Q: What is the target, and where does the binder sit?

A: It is mitochondrial 2-methoxy-6-polyprenyl-1,4-benzoquinol methylase, an enzyme of coenzyme Q synthesis. A 74-residue minibinder covers a patch of strands, loops and neighbouring helices. All structures and binding outcomes here are computer predictions, not measurements.

Q: Here are the sequences.

Target: MFDKVAPRYDLMNTILSLGQADGWREATVAAIDPRPGEHILDLAAGTGTSSKPLQAAGASVVAADLSMGMLIEGRARQPEVSFVNADALNLPFASGSFDCVTISFGLRNIPDTLKALREMRRVTKPGGRLVVCEFSTPTWLPFRRLYRDYLMKALPPLAKLASANPAAYSYLAESIATWPDQAGLANVIGEANWRTVEWKNLSGGIVALHRGWN

Starting binder: MKDLEGLTLEEVIKLAKKYAKEVNPDAKAYVILKYSKKTKKYEAVGIGAWLSKNPLPVFKDSKDPNKFIEIPLK

Computed backbone of the complex, before any changes:
């Protein structure tokens, strides 16, 4: 597992350049459905920009990330949010602490998905919820072909990444290729003993939201 | 890591200091608490490690159960 920021940063910059991140964020917040007085854990949160709408709804947020630099910047921007350096495979939180645990564009990067989902469940209150936002499998067949060919071969930023940093490009390609489709991820979430797992496609299945209940 | 639920404050402090050292030998530890109106006690929610040379934010004691309180450790 690379603990380097640069390959993850390049992947996130590529995602954001597709121009749909605001819509995905809005749909994620709707799936979280934050309520006044709730406690929410946001994993792989970076600087915690996603914490603003949760705070505006009256929830208290812990933003967790492995990057101390991101956490330091996030604390300066959002002093009401608790920022924690945390490994999702061994969360430094008490069992049953949160009404909701959410992770956006981070779960595919955790080496042991099932263990991470079990840890997320451990820290979630009984009756609490999980919301995962992650890359998935496009549903329209010609777009699925275009997505794979276009993303991997035609986008100048990805072509440049493949030239300048072949290891980061290989990681990106392998991460996308080996990640389960919508039903597959729902099955893995269910194997971690989350209940009533459901999903919703965004942008034709390029991204999917999954939600489960403890 | 040992679950924080059910630990005494003293045990949580010891675990937090160990956790901070595992993150980085120069890291400072802190504990995240919330107030429970049911038990009328502070409960440990989490532990953290902090590498910044800037001081942690100053905390106000809060009995609002919706607020997290960060307590820096020596």
């Amino acid at each position: 597992m690379f603990d380097k920021v640069a390959p993850r940063y390049d992947l996130m910059n590529t995602i954001l350049s597709l121009g749909q991140a605001d819509g995905w964020r809005e749909a994620t917040v709707a799936a979280i459905d934050p309520r006044p007085g709730e406690h929410i854990l946001d994993l792989a949160a970076g600087t915690g920009t996603s914490s603003k709408p949760l705070q505006a709804a009256g929830a208290s947020v812990v933003a967790a990330d492995l990057s101390m630099g991101m956490l330091i910047e996030g604390r300066a921007r959002q002093p009401e949010v608790s920022f924690v350096n945390a490994d999702a495979l061994n969360l430094p939180f008490a069992s049953g602490s949160f009404d909701c645990v959410t992770i956006s564009f981070g779960l595919r990067n955790i080496p042991d998905t099932l263990k991470a989902l079990r840890e997320m469940r451990r820290v979630t209150k009984p009756g609490g919820r999980l919301v995962v936002c992650e890359f998935s499998t496009p549903t329209w067949l010609p777009f699925r072909r275009l997505y794979r060919d276009y993303l991997m071969k035609a986008l100048p930023p990805l072509a440049k990444l493949a030239s300048a940093n072949p290891a980061a490009y290989s990681y990106l390609a392998e991460s996308i290729a080996t990640w389960p489709d919508q039903a597959g991820l729902a099955n893995v979430i269910g194997e971690a003993n989350w209940r009533t797992v459901e999903w919703k496609n965004l942008s034709g299945g390029i991204v999917a939201l999954h939600r489960g209940w403890n | 890591m040992k679950d924080l639920e059910g630990l005494t404050l003293e045990e949580v402090i010891k675990l937090a200091k160990k956790y901070a050292k595992e993150v980085n030998p120069d890291a400072k530890a802190y504990v995240i608490l919330k107030y429970s109106k049911k038990t009328k006690k502070y409960e440990a929610v989490g532990i953290g490690a902090w590498l910044s040379k800037n001081p942690l934010p100053v905390f106000k004691d809060s009995k609002d159960p919706n607020k997290f309180i960060e307590i820096p450790l020596k």

Each mutant is compared with the template, the best design so far. What do Val23Phe and Pro57Glu do together?

A: The binder's Val23, in its first helix, grazes target Asn85, while its loop residue Pro57 rests on target Arg75. Computed binding goes down sharply, and no reliable pose emerges. A bulky ring or a loosened loop could be responsible.

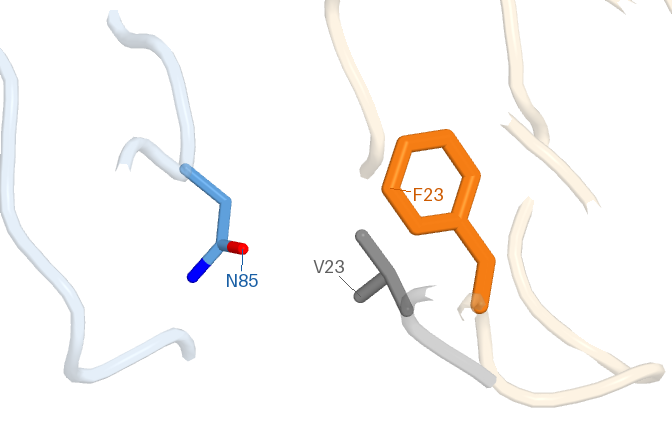
Val23Phe overlaid on the template's pose near Asn85, with the old side chain gray, the new one orange and target residues blue. Here and below, any dashes link polar atoms that lie close in one sampled model; the text counts only contacts that most of the models share.

Q: And Val23Asp alone?

A: This puts an acid where valine brushes target Asn85. It is predicted to be highly deleterious, with no dependable placement. A charge may be costly in a spot suited to a nonpolar side chain.

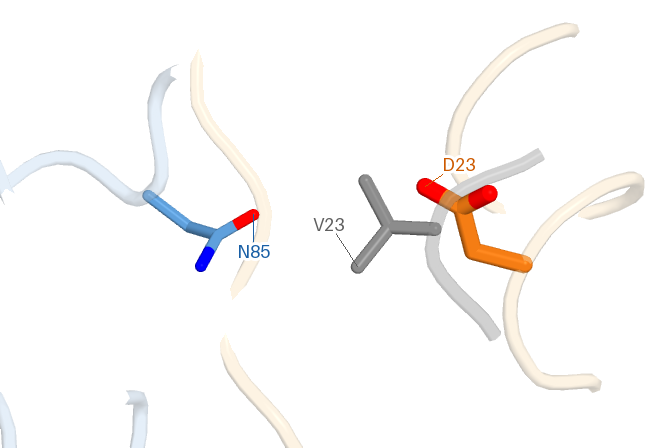
Val23Asp near target Asn85, overlaid on the template's pose.

Q: How about Ile32Val with Ser52Tyr?

A: Ile32, on the binder's first strand, skims target Ser82 and Val84; Ser52, in a loop, skims target Ile72. Predicted affinity falls, and the pose is uncertain. Such faint contacts do not explain the loss or identify the swap behind it.

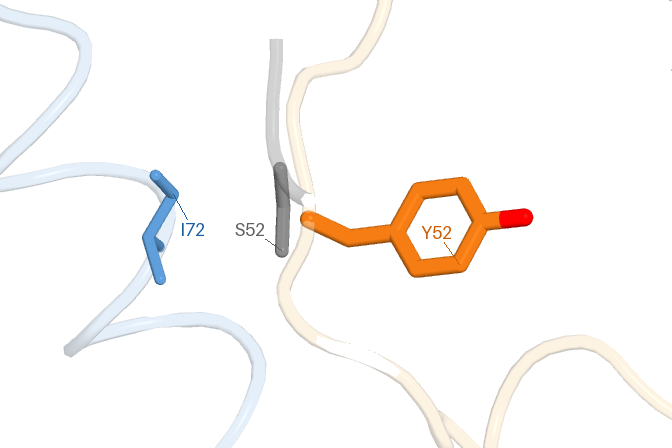
Ser52Tyr near target Ile72, overlaid on the template's pose.

Q: What does Glu5Lys do?

A: It reverses a charge in the binder's opening loop, where Glu5 lightly touches target Ala94 and Ser95. Computed binding goes up, and this mutant becomes the template. Lysine makes the same faint contacts, so they offer no explanation, though longer-range electrostatics might contribute.

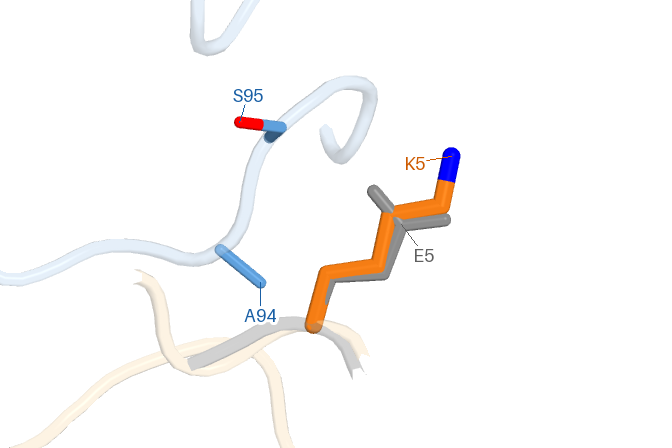
Glu5Lys beside target Ala94 and Ser95.

Q: What about Asp3Glu plus Tyr19Ile?

A: The binder's Asp3 nestles against target Ser95, hydrogen-bonds to its side chain and backbone, and forms a salt bridge with target Arg122. Its helical Tyr19 bonds to the target's Asn85 backbone and leans on Pro92. The pair is predicted to be very harmful, leaving no trustworthy pose. Isoleucine lacks tyrosine's hydroxyl and glutamate reaches farther than aspartate, so either could matter.

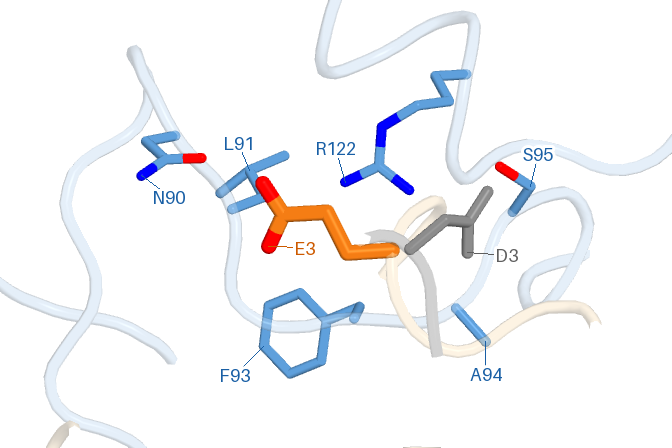
Asp3Glu overlaid on the template's pose, near target residues including Ala94, Ser95 and Arg122.

Q: And Asp3Gln with Leu4Phe?

A: Asp3 holds target Ser95 and Arg122, while the binder's Leu4 lies against target Phe93 and Ala94. This mutant is far inferior by the score. It docks differently, with Gln3 hydrogen-bonding to target Asn85 and Phe4 just reaching it. Lost charge, added bulk or both may dislodge the loop.

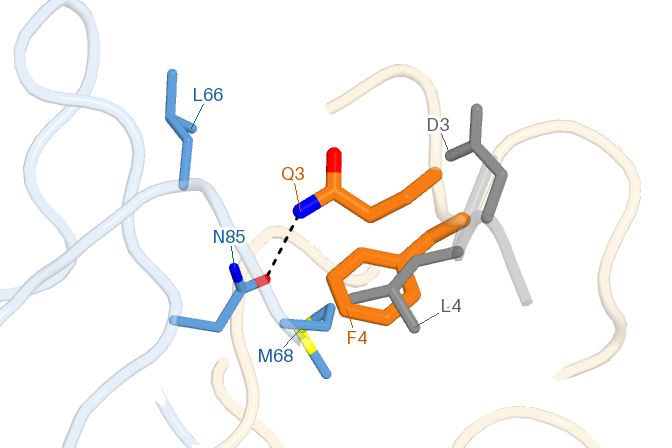
Asp3Gln and Leu4Phe near target Leu66, Met68 and Asn85, with the template overlaid on the mutant's pose.

Q: What happens with Asn66Tyr?

A: Asn66, in a binder loop, sits against target Gly37, and its backbone bonds to target Ser60. Predicted affinity falls steeply, and the binder cannot be placed with confidence. Tyrosine may be too large here, or may disfavor a turn that asparagine adopts readily.

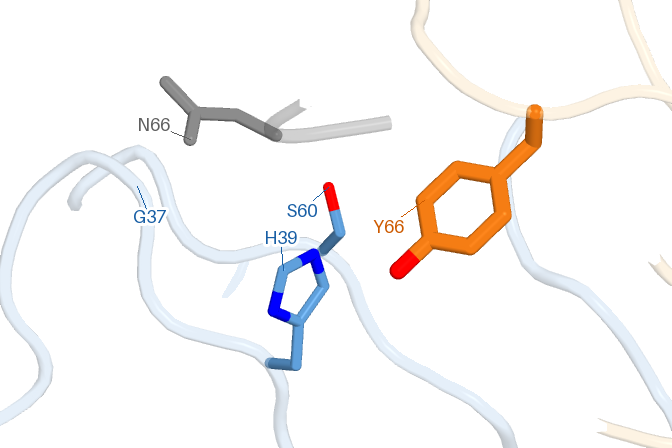
Asn66Tyr overlaid on the template's pose near target Gly37, His39 and Ser60.

Q: How do Val23Leu and Ala49Gly fare?

A: In this template Val23 rests against target Asn85, and Ala49, on the binder's second strand, grazes target Met68 and Asn85. Together they are predicted to be strongly deleterious, with no convincing pose. Leucine branches differently from valine and glycine can destabilize a strand, but their effects cannot be separated.

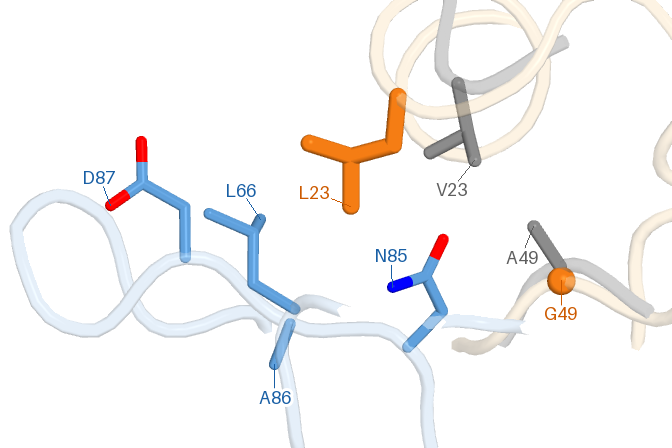
Val23Leu and Ala49Gly with target Leu66, Asn85, Ala86 and Asp87.

Q: What about Phe59Lys?

A: Phe59, in a binder loop, has no lasting contact with the target. The swap is predicted to be beneficial and joins the template. Lys59 hydrogen-bonds to target Ser82 and the backbone of target Glu80, although the binder's Trp50 leaves target Leu71. A long, flexible amine probably suits this polar edge better than a ring.

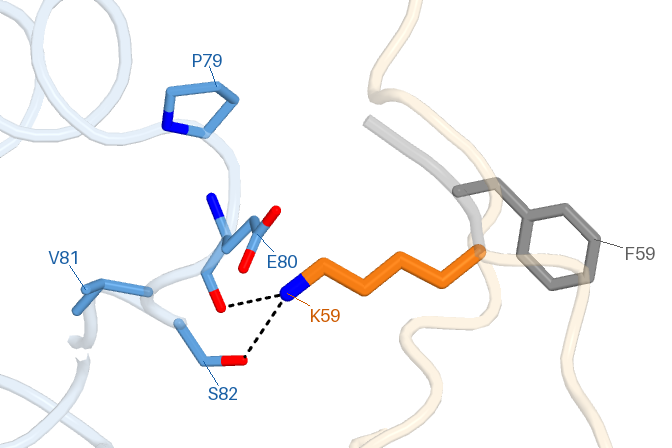
Phe59Lys beside target Pro79, Glu80, Val81 and Ser82.

Q: And Asp3Glu by itself?

A: It keeps the charge but lengthens the side chain that engages target Ser95 and Arg122. Computed binding goes down heavily, without a credible pose. Charge alone is therefore insufficient; the bonds seem to require aspartate's short reach.

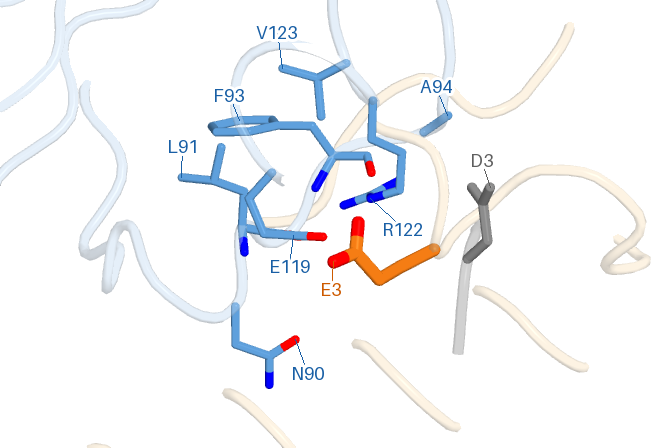
Asp3Glu overlaid on the template's pose, near target residues including Phe93, Ala94, Glu119 and Arg122.

Q: What about Asp3Asn?

A: This keeps the size but removes the charge facing target Ser95 and Arg122. Predicted affinity falls a long way. Asn3 retains a hydrogen bond to Ser95, but loses the one to its backbone and the salt bridge. Elsewhere, the binder's Tyr30, Lys59 and Pro65 lose bonds to target Arg75, Glu80 and His39, respectively. Position 3 appears to need both length and charge to match.

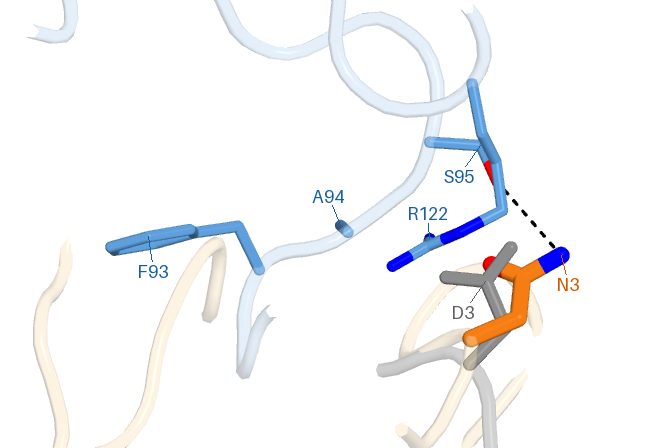
Asp3Asn with target Phe93, Ala94, Ser95 and Arg122.

Q: What do Tyr30Phe and Lys34Ile do?

A: Both lie on the binder's first strand. Tyr30 hydrogen-bonds to target Arg75 and the Phe83 backbone, while Lys34 rests on target His39. The mutant is superior by the score and becomes the template. Phe30 gives up those bonds and settles against target Val84, Ile34 stays on His39, and the binder's Lys59 loses its bond to Glu80. Better nonpolar packing or isoleucine's preference for strands could explain the gain, but neither swap can be credited individually.

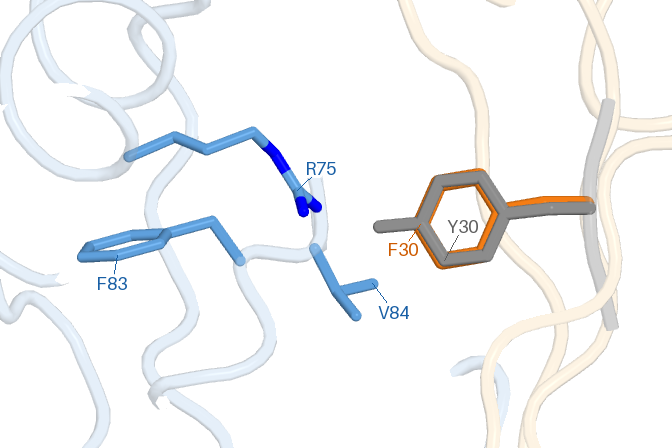
Tyr30Phe among target Arg75, Phe83 and Val84.

Q: And Val23Ile?

A: It adds one carbon to the side chain lying against target Asn85. The swap is predicted to be neutral, so the template keeps valine. Ile23 makes the same contact, perhaps because it shares valine's nonpolar character and branching next to the backbone.

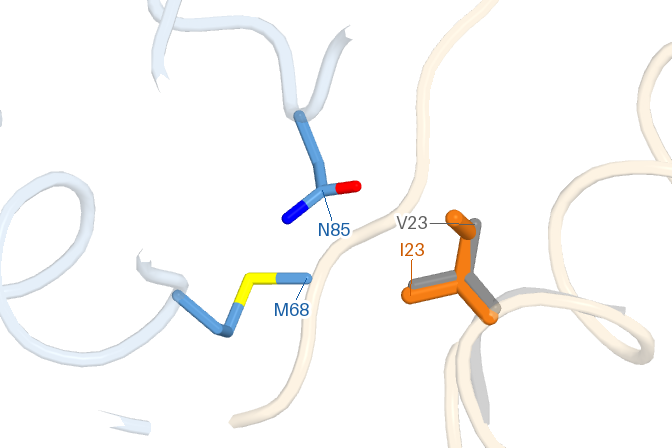
Val23Ile near target Met68 and Asn85.

Q: How does Leu4Arg fare?

A: The binder's Leu4 fits against target Phe93 and Ala94. Arginine here is predicted to be very harmful. It touches Ala94 but loses Phe93, and the loop rearranges. The backbones of binder Met1 and Lys2 gain bonds to target Ala94, Ser95 and Arg122, while Met1 leaves Pro92 and Asp3 loses both bonds to Ser95. Leucine's nonpolar fit probably positions its neighbours.

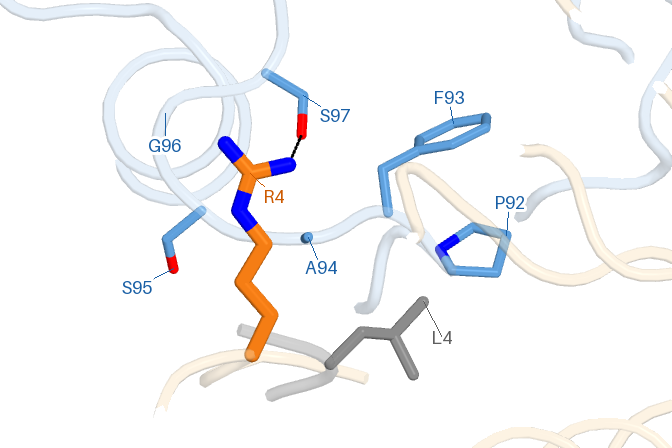
Leu4Arg beside the target's stretch from Pro92 to Ser97.

Q: What about Met1Gln?

A: The binder's Met1 lies on target Pro92, with a backbone hydrogen bond to target Asn90. Computed binding goes down by a wide margin. Gln1 finds no stable contact, the pose shifts, and the binder's Lys5 slips off target Ser95. A polar amide seems a poor substitute for methionine against the proline ring.

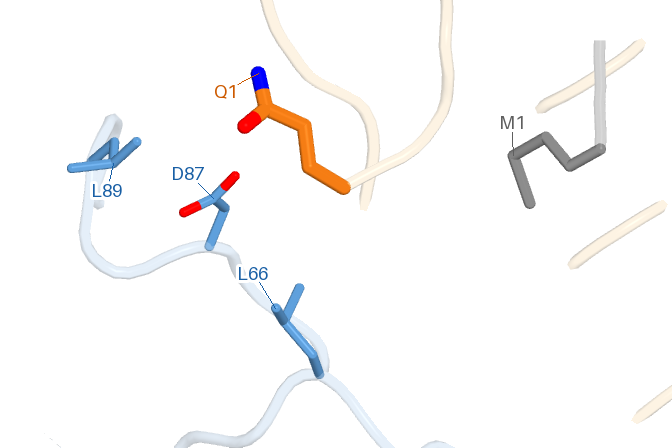
Met1Gln with target Leu66, Asp87 and Leu89, the template overlaid on the mutant's pose.

Q: And Ile47Thr with Phe68Leu?

A: Ile47, on the binder's second strand, shares a backbone hydrogen bond with target Pro92. The binder's loop residue Phe68 spreads across target His39, Ser60, Val61, Val62 and Phe98. Predicted affinity falls greatly, and no pose is dependable. Leucine may underfill that broad patch, or threonine may weaken the packing around the strand; the pair leaves this unresolved.

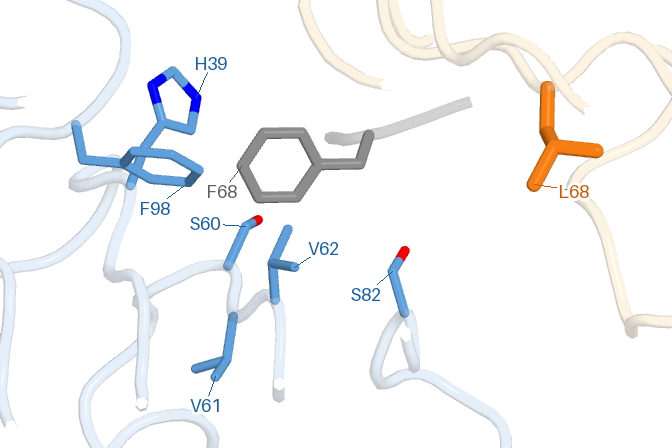
Phe68Leu overlaid on the template's pose, near target residues including His39, Ser60, Val61, Val62 and Phe98.

Q: What do Ala44Leu and Pro65Ala do?

A: Ala44, on the binder's second strand, just reaches target Ala94, and the backbone of its loop residue Pro65 bonds to target His39. The mutant is inferior by the score. Leu44 only brushes target Ala94 and Ser97, and Ala65 loses the His39 bond. The binder's Val23 gains contact with target Met68, but Lys5 and Phe30 leave target Ser95 and Val84. Proline may hold its loop in bonding position, though either swap could cause the loss.

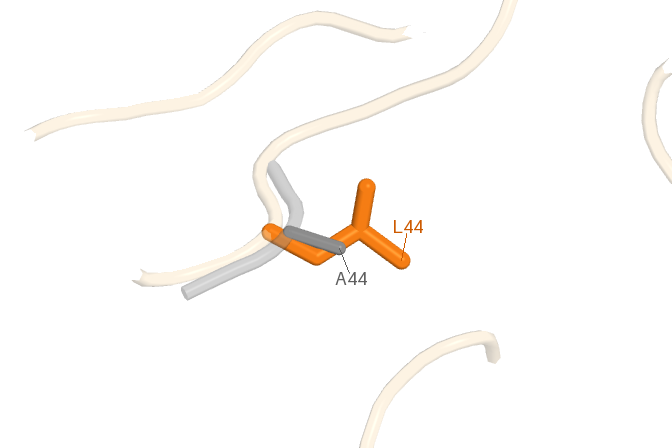
Ala44Leu, with no target residue near enough to be drawn.

Q: Which design is best overall?

A: The one carrying Glu5Lys, Phe59Lys, Tyr30Phe and Lys34Ile. Its predicted binding is far better than the starting binder's, and its interface is modelled with confidence.

Its sequence: MKDLKGLTLEEVIKLAKKYAKEVNPDAKAFVILIYSKKTKKYEAVGIGAWLSKNPLPVKKDSKDPNKFIEIPLK

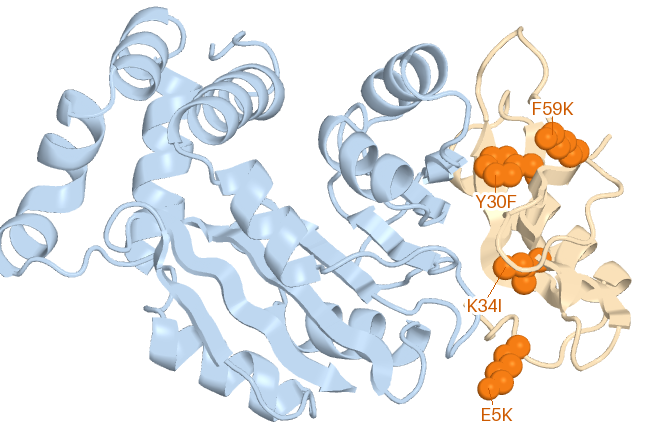
The whole final complex, with the target pale blue, the binder pale orange and the changed side chains as orange spheres.

Q: What does this target want from a binder?

A: The predictions favor an opening loop closely fitted to the target's Asn90 to Ser95 stretch: nonpolar Met1 on Pro92, short, acidic Asp3 at Ser95 and Arg122, and Leu4 on Phe93 and Ala94. They also favor keeping the binder's Asn66 by target Gly37 and Ser60, and valine or isoleucine at position 23 against target Asn85.

The binder's Val45 and Ile47 supply backbone bonds to target Ala94 and Pro92. Its aromatic Tyr19 bridges target Asn85 and Pro92, Pro65 bonds to His39, and Phe68 covers the patch around Val62, although none of these is swapped alone.

Predicted gains come from lysine at binder positions 5 and 59, and from nonpolar Phe30 and Ile34 together, facing target Val84 and His39. The predictions argue against lengthening or neutralizing Asp3, putting glutamine at 1 or arginine at 4, an acid at 23, or a bulky ring at 66.